User: The target is a bacterial HTH arsR-type domain-containing protein.

Target sequence: MDAIQTVKALGALAHETRLSVFRMLVQAGPEGLTPGVIAETLEMPAPPLSFHLKELTQAGLIVARPEGRKIHYSANFTAMNELVGYLTENCCGGQACEVDAAGAACC

Starting nanobody, numbered sequentially: QLQLVESGGGLVQAGGSMRLSCAASGTISNYLMGWHRQAPGKQRELVAKIAFDYPRYDDSVKGRFTISRDNTKNTVYLQMNSLKVEDTAVYYCAARDLIYGELSYWGQGTQVTVSS

Here is the predicted structure of the unmutated complex.
């Protein structure tokens, strides 16, 4: 992931609703969720949700996948890992950032 | 087959507090978890539900009850504060799979009795 792609991904996540949708899909895992479940969980109407799903898809952060007569959206875990990797690479003068259960700060 | 076991019910005085627990036999992270209650002679009603980080409450318990979950322990909690006699019921834990959606699982229930 380069800086331009990173800015696009961050811009798509810079919205309360889109961040909530993305985090929910990350938690749901590779099977993803239907738009109906997402709308019910966030208590929002379908048309605004469809717009946010489109924005996240265009940024490469989520993927639509047909499953039967329904569509599931899942997080693009490759893109997520690359985004986190770009933001944390060369941390603290070239050290890897690692967060462990002991709560040690990387710097 | 997800199995649910409630605990923590009992007798409490009005104005008191009680915490219910629901232990699940498997991973609950992708489930809509909920607490329902049924008073004698009444229909079972939703009390609280939680999907991921998004809790919802019936208006009769807002501000008094808190639902929470610990996915590492596969456990859901209902913290009940400022209990009223009207809260007396059998409390049931319920789960619905959010991915595939059609099956619901229920616990056997735990009695909560609020005395005046």
């Amino acid at each position: 992931m380069d800086a331009i792609q990173t800015v696009k991904a961050l811009g798509a996540l810079a919205h309360e609703t889109r961040l909530s949708v993305f985090r929910m899909l990350v938690q749901a895992g590779p099977e993803g969720l239907t738009p109906g479940v997402i709308a019910e969980t966030l208590e929002m109407p379908a048309p605004p949700l469809s717009f946010h799903l489109k924005e996240l898809t265009q940024a490469g952060l989520i993927v639509a996948r047909p499953e039967g007569r329904k569509i599931h959206y899942s997080a693009n875990f490759t893109a997520m890992n690359e985004l986190v990797g770009y933001l944390t690479e060369n941390c603290c003068g070239g050290q890897a950032c690692e967060v462990d259960a002991a709560g040690a700060a990387c710097c | 087959q997800l199995q649910l076991v409630e605990s923590g019910g009992g007798l409490v005085q009005a104005g008191g507090s009680m915490r219910l627990s629901c232990a699940a036999s498997g991973t609950i992270s992708n489930y809509l978890m909920g607490w329902h209650r049924q008073a004698p002679g009444k229909q079972r009603e939703l009390v609280a539900k939680i999907a991921f980080d998004y809790p919802r409450y019936d208006d009769s318990v807002k501000g008094r009850f808190t639902i929470s979950r610990d996915n590492t322990k596969n456990t859901v909690y209902l913290q009940m504060n400022s209990l009223k006699v009207e809260d007396t019921a059998v409390y049931y834990c319920a789960a619905r799979d959010l991915i595939y959606g059609e099956l619901s699982y229920w616990g056997q229930g735990t009695q909560v009795t609020v005395s005046s």

All structures and binding effects here come from computation, not measurement.

The binder's Asp53, in CDR2, forms a salt bridge with target Arg23 and a hydrogen bond to Gln27. Might Asp53Lys be expected to bind more poorly?

Reply: Yes, poorer binding is expected. The mutant cannot be placed reliably on the target, probably because lysine brings a positive charge to Arg23, where a negative one was paired.

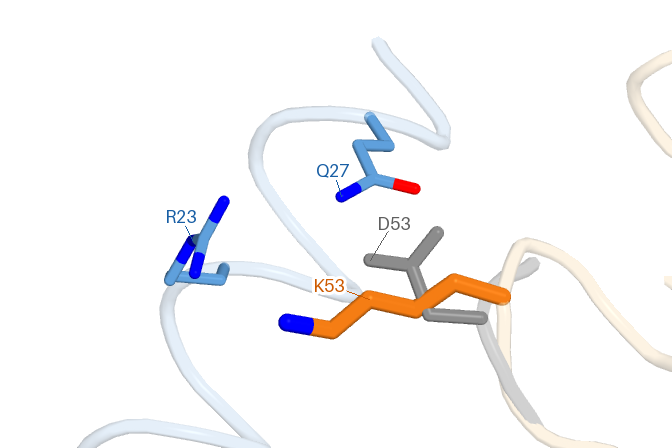
Asp53Lys, with the old side chain in gray, the new one in orange, and target Arg23 and Gln27 in blue. Here and below, any dashes link polar atoms that lie close in one sampled model; the description keeps to bonds found in a majority of the models.

User: Asn30, in CDR1, grazes target Gln27 and Ala28. How does binding shift, if at all, with Asn30Tyr?

Reply: It isn't predicted to shift. The tyrosine finds no lasting partner, and a new salt bridge from binder Lys49 to target Glu43 brings no evident benefit.

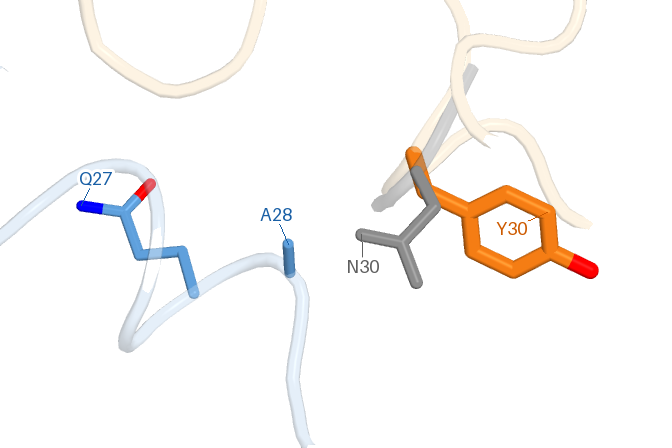
Asn30Tyr beside target Gln27 and Ala28.

User: Gly101, in CDR3, has no stable contact with the target. Would the binder bind better or worse after Gly101Glu?

Reply: Better, by prediction. Glutamate hydrogen-bonds to target Thr34, rests against Val37 and forms a salt bridge with Lys70. Its length and negative charge seem to engage a patch that glycine cannot reach. This mutant becomes the current lead.

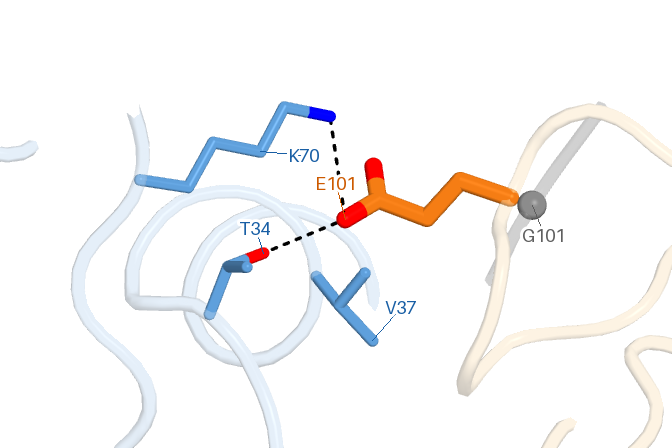
Gly101Glu with target Thr34, Val37 and Lys70.

User: Phe52, in CDR2, sits against target Met24, Gln27, Ala28 and Leu33. Would ordering Phe52Tyr give me a better binder than I have now?

Reply: Yes, a far better one is predicted, and it becomes the current lead. Tyrosine keeps the same neighbors, while binder Asn30 settles against target Ala28. The added hydroxyl shows no hydrogen bond to the target, so the contacts don't explain the size of the gain.

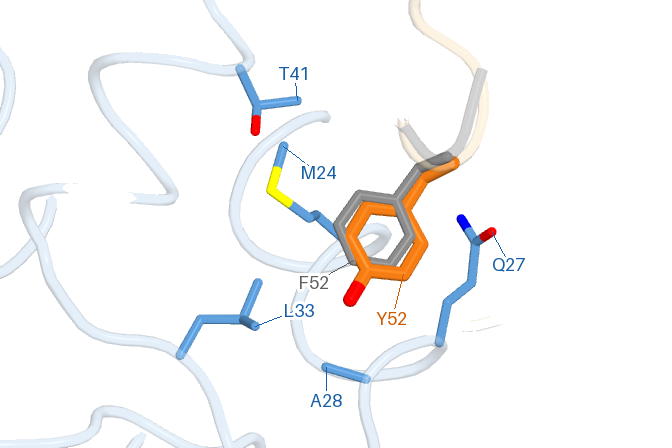
Phe52Tyr among target Met24, Gln27, Ala28, Leu33 and Thr41.

User: Binder Asp53 still pairs with target Arg23 and Gln27. Might Asp53Glu be expected to weaken binding?

Reply: No; predicted binding is similar. Glutamate keeps both the salt bridge and the hydrogen bond, suggesting that charge matters more here than length. Elsewhere, binder Lys49 pairs with target Glu40, and binder Tyr52 leaves target Ala28. The current lead keeps Asp53.

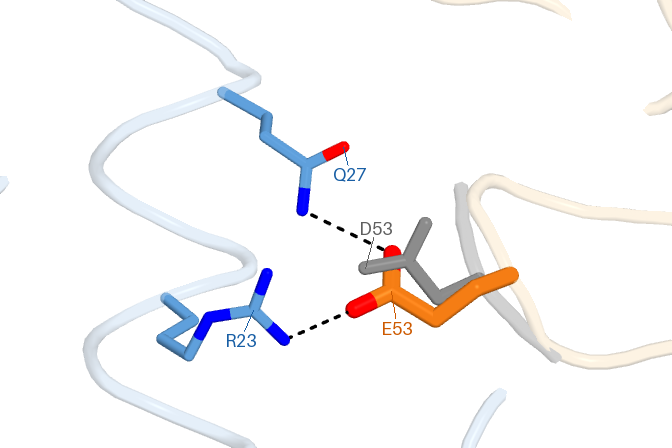
Asp53Glu with target Arg23 and Gln27.

User: Binder Tyr52 contacts target Met24, Gln27, Ala28 and Leu33. Its CDR2 neighbor Tyr54 hydrogen-bonds to target Ser20 and lies against Met24, Thr41 and Leu42. Can you tell me how binding shifts, if at all, with Tyr52Ile/Tyr54Ala?

Reply: It shifts sharply downward in the predictions, with no dependable bound structure. Losing both rings probably strips away much of the packing against the target's helices, though the two effects cannot be separated.

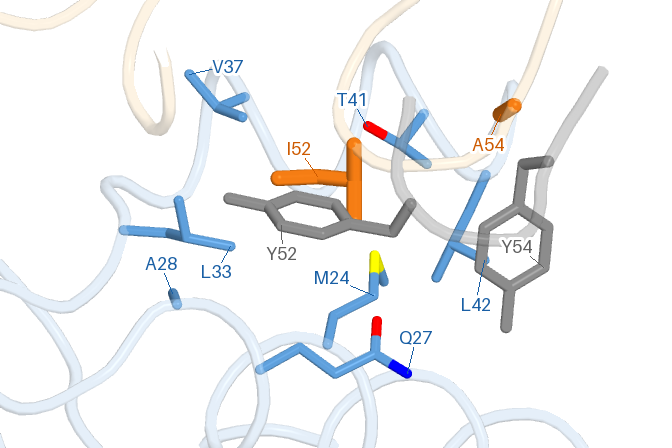
Tyr52Ile/Tyr54Ala with target Met24, Gln27, Ala28, Leu33, Val37, Thr41 and Leu42.

User: Tyr100, in CDR3, only brushes target Glu31 in the current lead. Would binding be better or worse after Tyr100Gly?

Reply: Worse, as modelled. Glycine makes no lasting contact, although binder Tyr54 gains a hydrogen bond to the backbone of target Ser20. Such a light lost contact hardly explains the drop; glycine may make the loop too flexible.

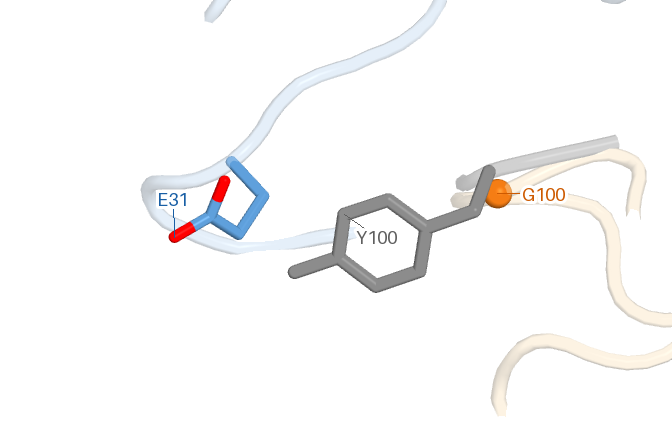
Tyr100Gly near target Glu31.

User: Arg96, in CDR3, forms a salt bridge with target Glu40. Would ordering Arg96Glu give me a better binder?

Reply: No, an equivalent binder is expected, so Arg96 stays. The bridge disappears and glutamate finds no other partner, which suggests that this pairing contributes little overall.

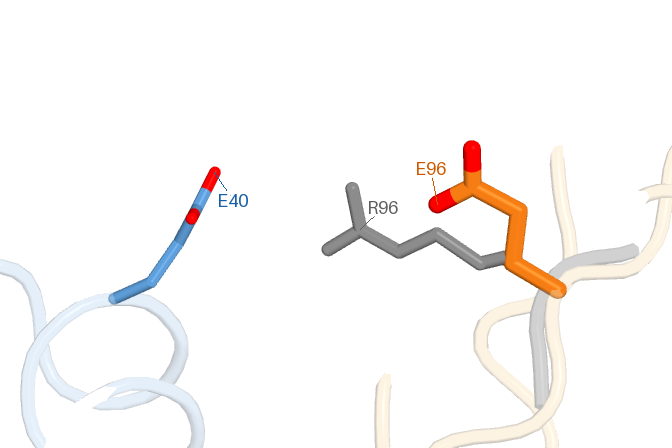
Arg96Glu near target Glu40.

User: Leu98, also in CDR3, leans on target Val37. Might the Leu98Met mutant bind more poorly?

Reply: Yes, much poorer binding is expected. Methionine still reaches Val37, but binder Asn30 loses its hold on target Ala28, and binder Tyr52 parts from target Leu33. New contacts from binder Lys49 to target Glu40 and Glu43 don't compensate. Branched leucine may seat the binder in a way that the longer, more flexible methionine cannot.

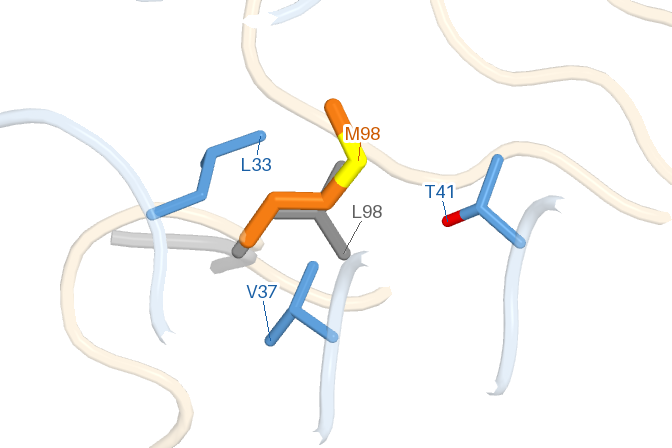
Leu98Met with target Leu33, Val37 and Thr41.

User: Binder Tyr52 covers target Met24, Gln27, Ala28 and Leu33. Arg56, in CDR2, lies against target Glu43 in a salt bridge and hydrogen-bonds to the backbone of Thr41. How does binding shift, if at all, with Tyr52Phe/Arg56Asp?

Reply: Computed binding falls steeply. Phenylalanine keeps the ring's contacts, while aspartate loses arginine's and puts a negative charge near Glu43. Repulsion is plausible, but Tyr52Phe also reverses a large gain, so the cost of Arg56Asp alone is unknown.

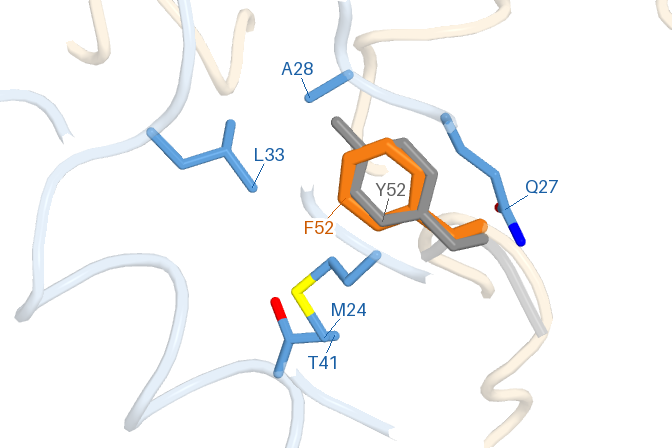
Tyr52Phe among target Met24, Gln27, Ala28, Leu33 and Thr41.

User: Leu32, in CDR1, skims target Glu40, and binder Tyr54 meets target Ser20, Met24, Thr41 and Leu42. Would the binder do better or worse after Leu32His/Tyr54Trp?

Reply: Neither; binding is predicted to be similar. Histidine lightly touches Glu40 and Thr41. Tryptophan trades the Ser20 hydrogen bond for packing and also reaches target Arg23, perhaps an even exchange. Binder Lys49, Ala51 and Arg56 gain contacts with target Glu40, Thr41 and Leu42, respectively, but the current lead stands.

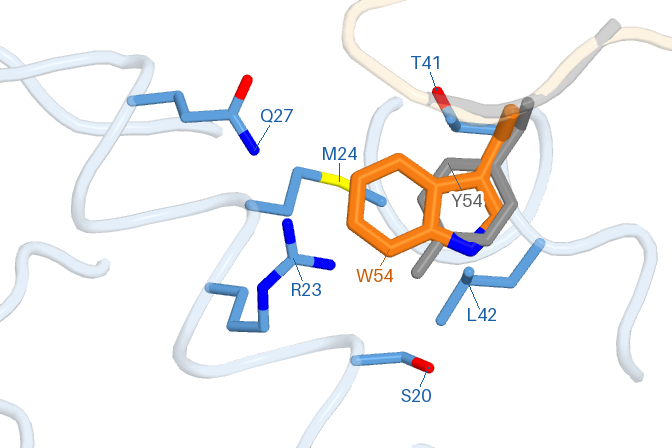
Tyr54Trp with target Ser20, Arg23, Met24, Gln27, Thr41 and Leu42.

User: Binder Asp53 engages target Arg23 and Gln27, while binder Tyr54 spans that same patch around Met24. Would ordering Asp53Leu/Tyr54Lys improve on what I have?

Reply: No, a far worse binder is predicted, and its placement is uncertain. Leucine cannot form the salt bridge, and lysine replaces a ring with a positive charge near Arg23. Either or both could be responsible.

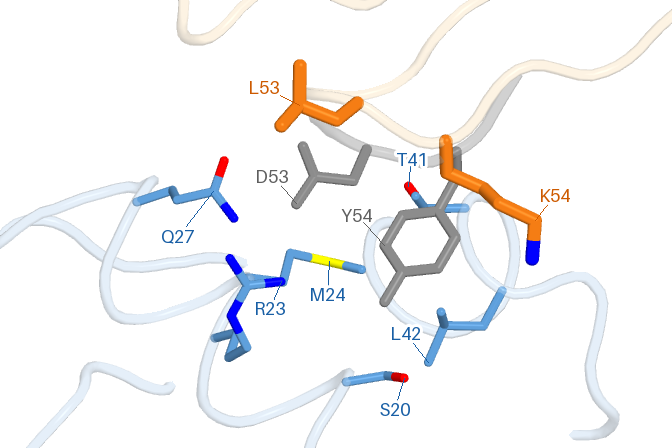
Asp53Leu/Tyr54Lys laid onto the earlier design's pose, with target Ser20, Arg23, Met24, Gln27, Thr41 and Leu42.

User: In CDR1, Ser29 has no consistent target contact, and Leu32 just reaches target Glu40. Might Ser29Ile/Leu32Glu be expected to bind more poorly?

Reply: No; it is expected to bind better, and becomes the current lead. The direct contacts don't explain why: Ile29 only grazes target Gln27, and Glu32 sits near the like-charged Glu40. The binder may settle differently, since its Lys49 now pairs with Glu40, its Ala51 meets target Thr41, and its Asn30 hydrogen-bonds to the Gln27 backbone. Binder Asn30 and Tyr52 both leave target Ala28. Neither mutation can be credited alone.

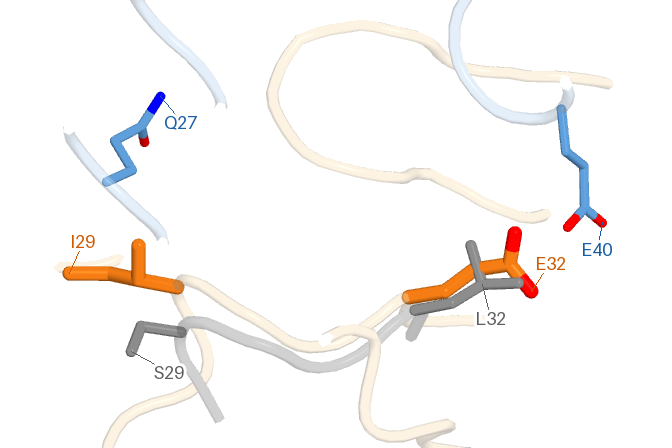
Ser29Ile/Leu32Glu with target Gln27 and Glu40.

User: Binder Tyr54 now hydrogen-bonds to target Ser20 and rests on Thr41 and Leu42. How does binding shift, if at all, with Tyr54Trp alone?

Reply: It doesn't shift appreciably in the predictions, so Tyr54 stays. Tryptophan loses the hydrogen bond but lies against target Ser20, Met24, Thr41 and Leu42. Binder Asn30 and Tyr52 return to target Ala28, with Asn30 releasing the Gln27 backbone. Either large aromatic seems to suit this position.

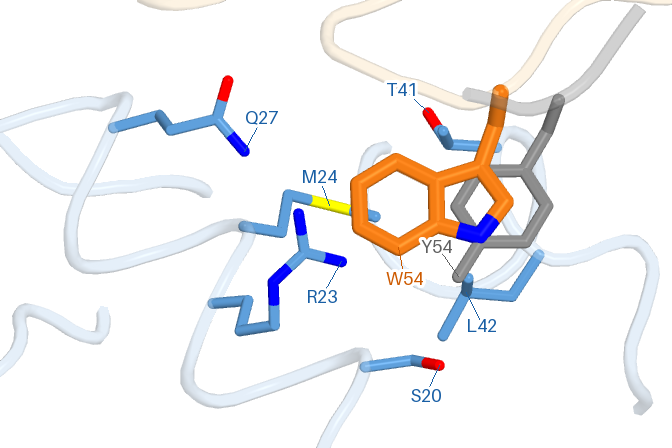
Tyr54Trp among target Ser20, Arg23, Met24, Gln27, Thr41 and Leu42.

User: Binder Tyr52 contacts target Met24, Gln27 and Leu33, and binder Tyr100 brushes target Glu31. Would binding be better or worse after Tyr52Pro/Tyr100Ala?

Reply: Far worse, by prediction, and no reliable complex emerges. Proline removes the ring and may distort CDR2, while alanine shrinks a position where glycine already fared poorly. Both may contribute.

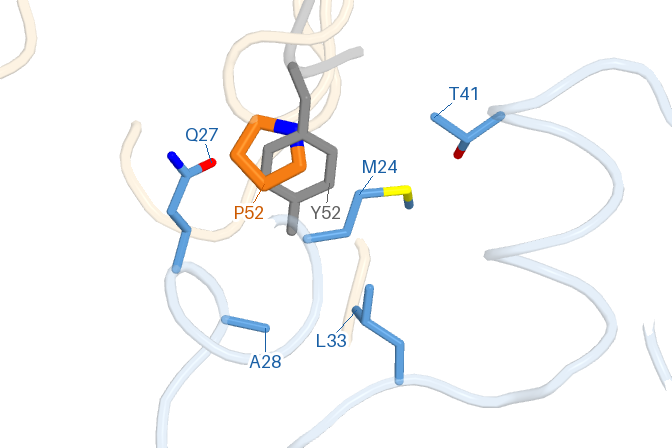
Tyr52Pro with target Met24, Gln27, Ala28, Leu33 and Thr41.

User: Binder Asp53 bridges to target Arg23, and Ile99, in CDR3, lies against target Glu31. Would ordering Asp53Phe/Ile99Thr give me a better binder?

Reply: No, a much worse one is expected, with no trustworthy bound arrangement. Losing the acid again is a likely cause, but the smaller, more polar threonine may also cost packing.

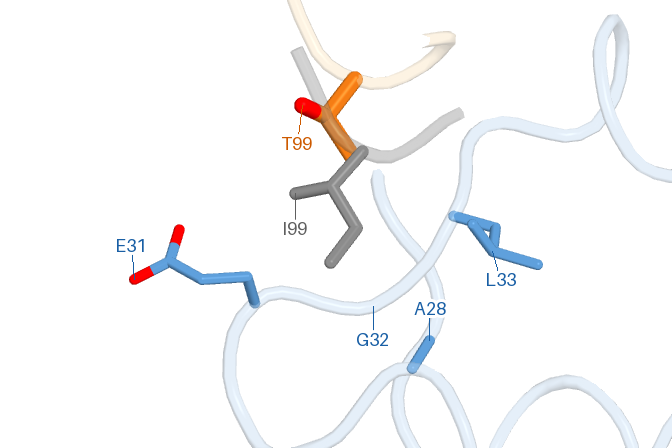
Ile99Thr, with the mutant laid onto the earlier design's pose, beside target Ala28, Glu31, Gly32 and Leu33.

User: Which design ranks highest overall, and what does this target want from a binder?

Reply: The best carries Ser29Ile/Leu32Glu/Phe52Tyr/Gly101Glu. It is predicted to bind far better than the start, with a confidently modelled interface.

Final sequence: QLQLVESGGGLVQAGGSMRLSCAASGTIINYEMGWHRQAPGKQRELVAKIAYDYPRYDDSVKGRFTISRDNTKNTVYLQMNSLKVEDTAVYYCAARDLIYEELSYWGQGTQVTVSS

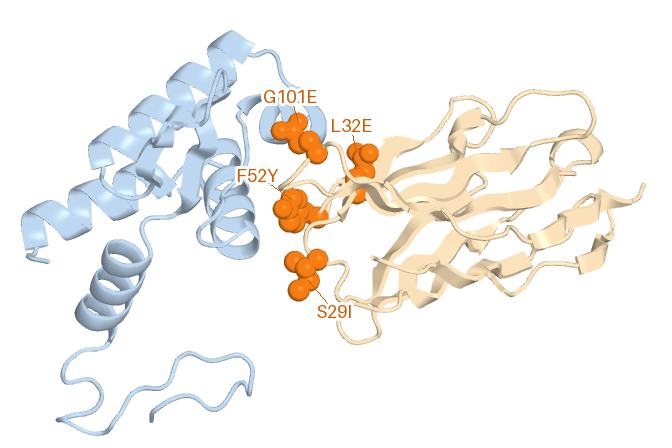
The whole final complex, with the target pale blue, the binder pale orange, and side chains that differ from the start as orange spheres.

The predictions favor an aromatic, acidic, aromatic run in CDR2. Binder position 52 strongly prefers tyrosine to phenylalanine against target Met24, Gln27 and Leu33. Position 53 suits aspartate or glutamate facing target Arg23, and position 54 accepts tyrosine or tryptophan over target Ser20, Thr41 and Leu42.

In CDR3, they favor leucine at 98 against target Val37, tyrosine over glycine at 100, and glutamate at 101 reaching target Thr34 and Lys70. Binder Ile29 and Glu32 are favored as a pair. Binder Arg56 and Ile99 are prudent to keep, though neither is tested alone, whereas Arg96 tolerates charge reversal.

The predictions argue against removing the acid at 53, stripping the rings from 52 and 54, or assuming that a conservative mutation such as Leu98Met is harmless.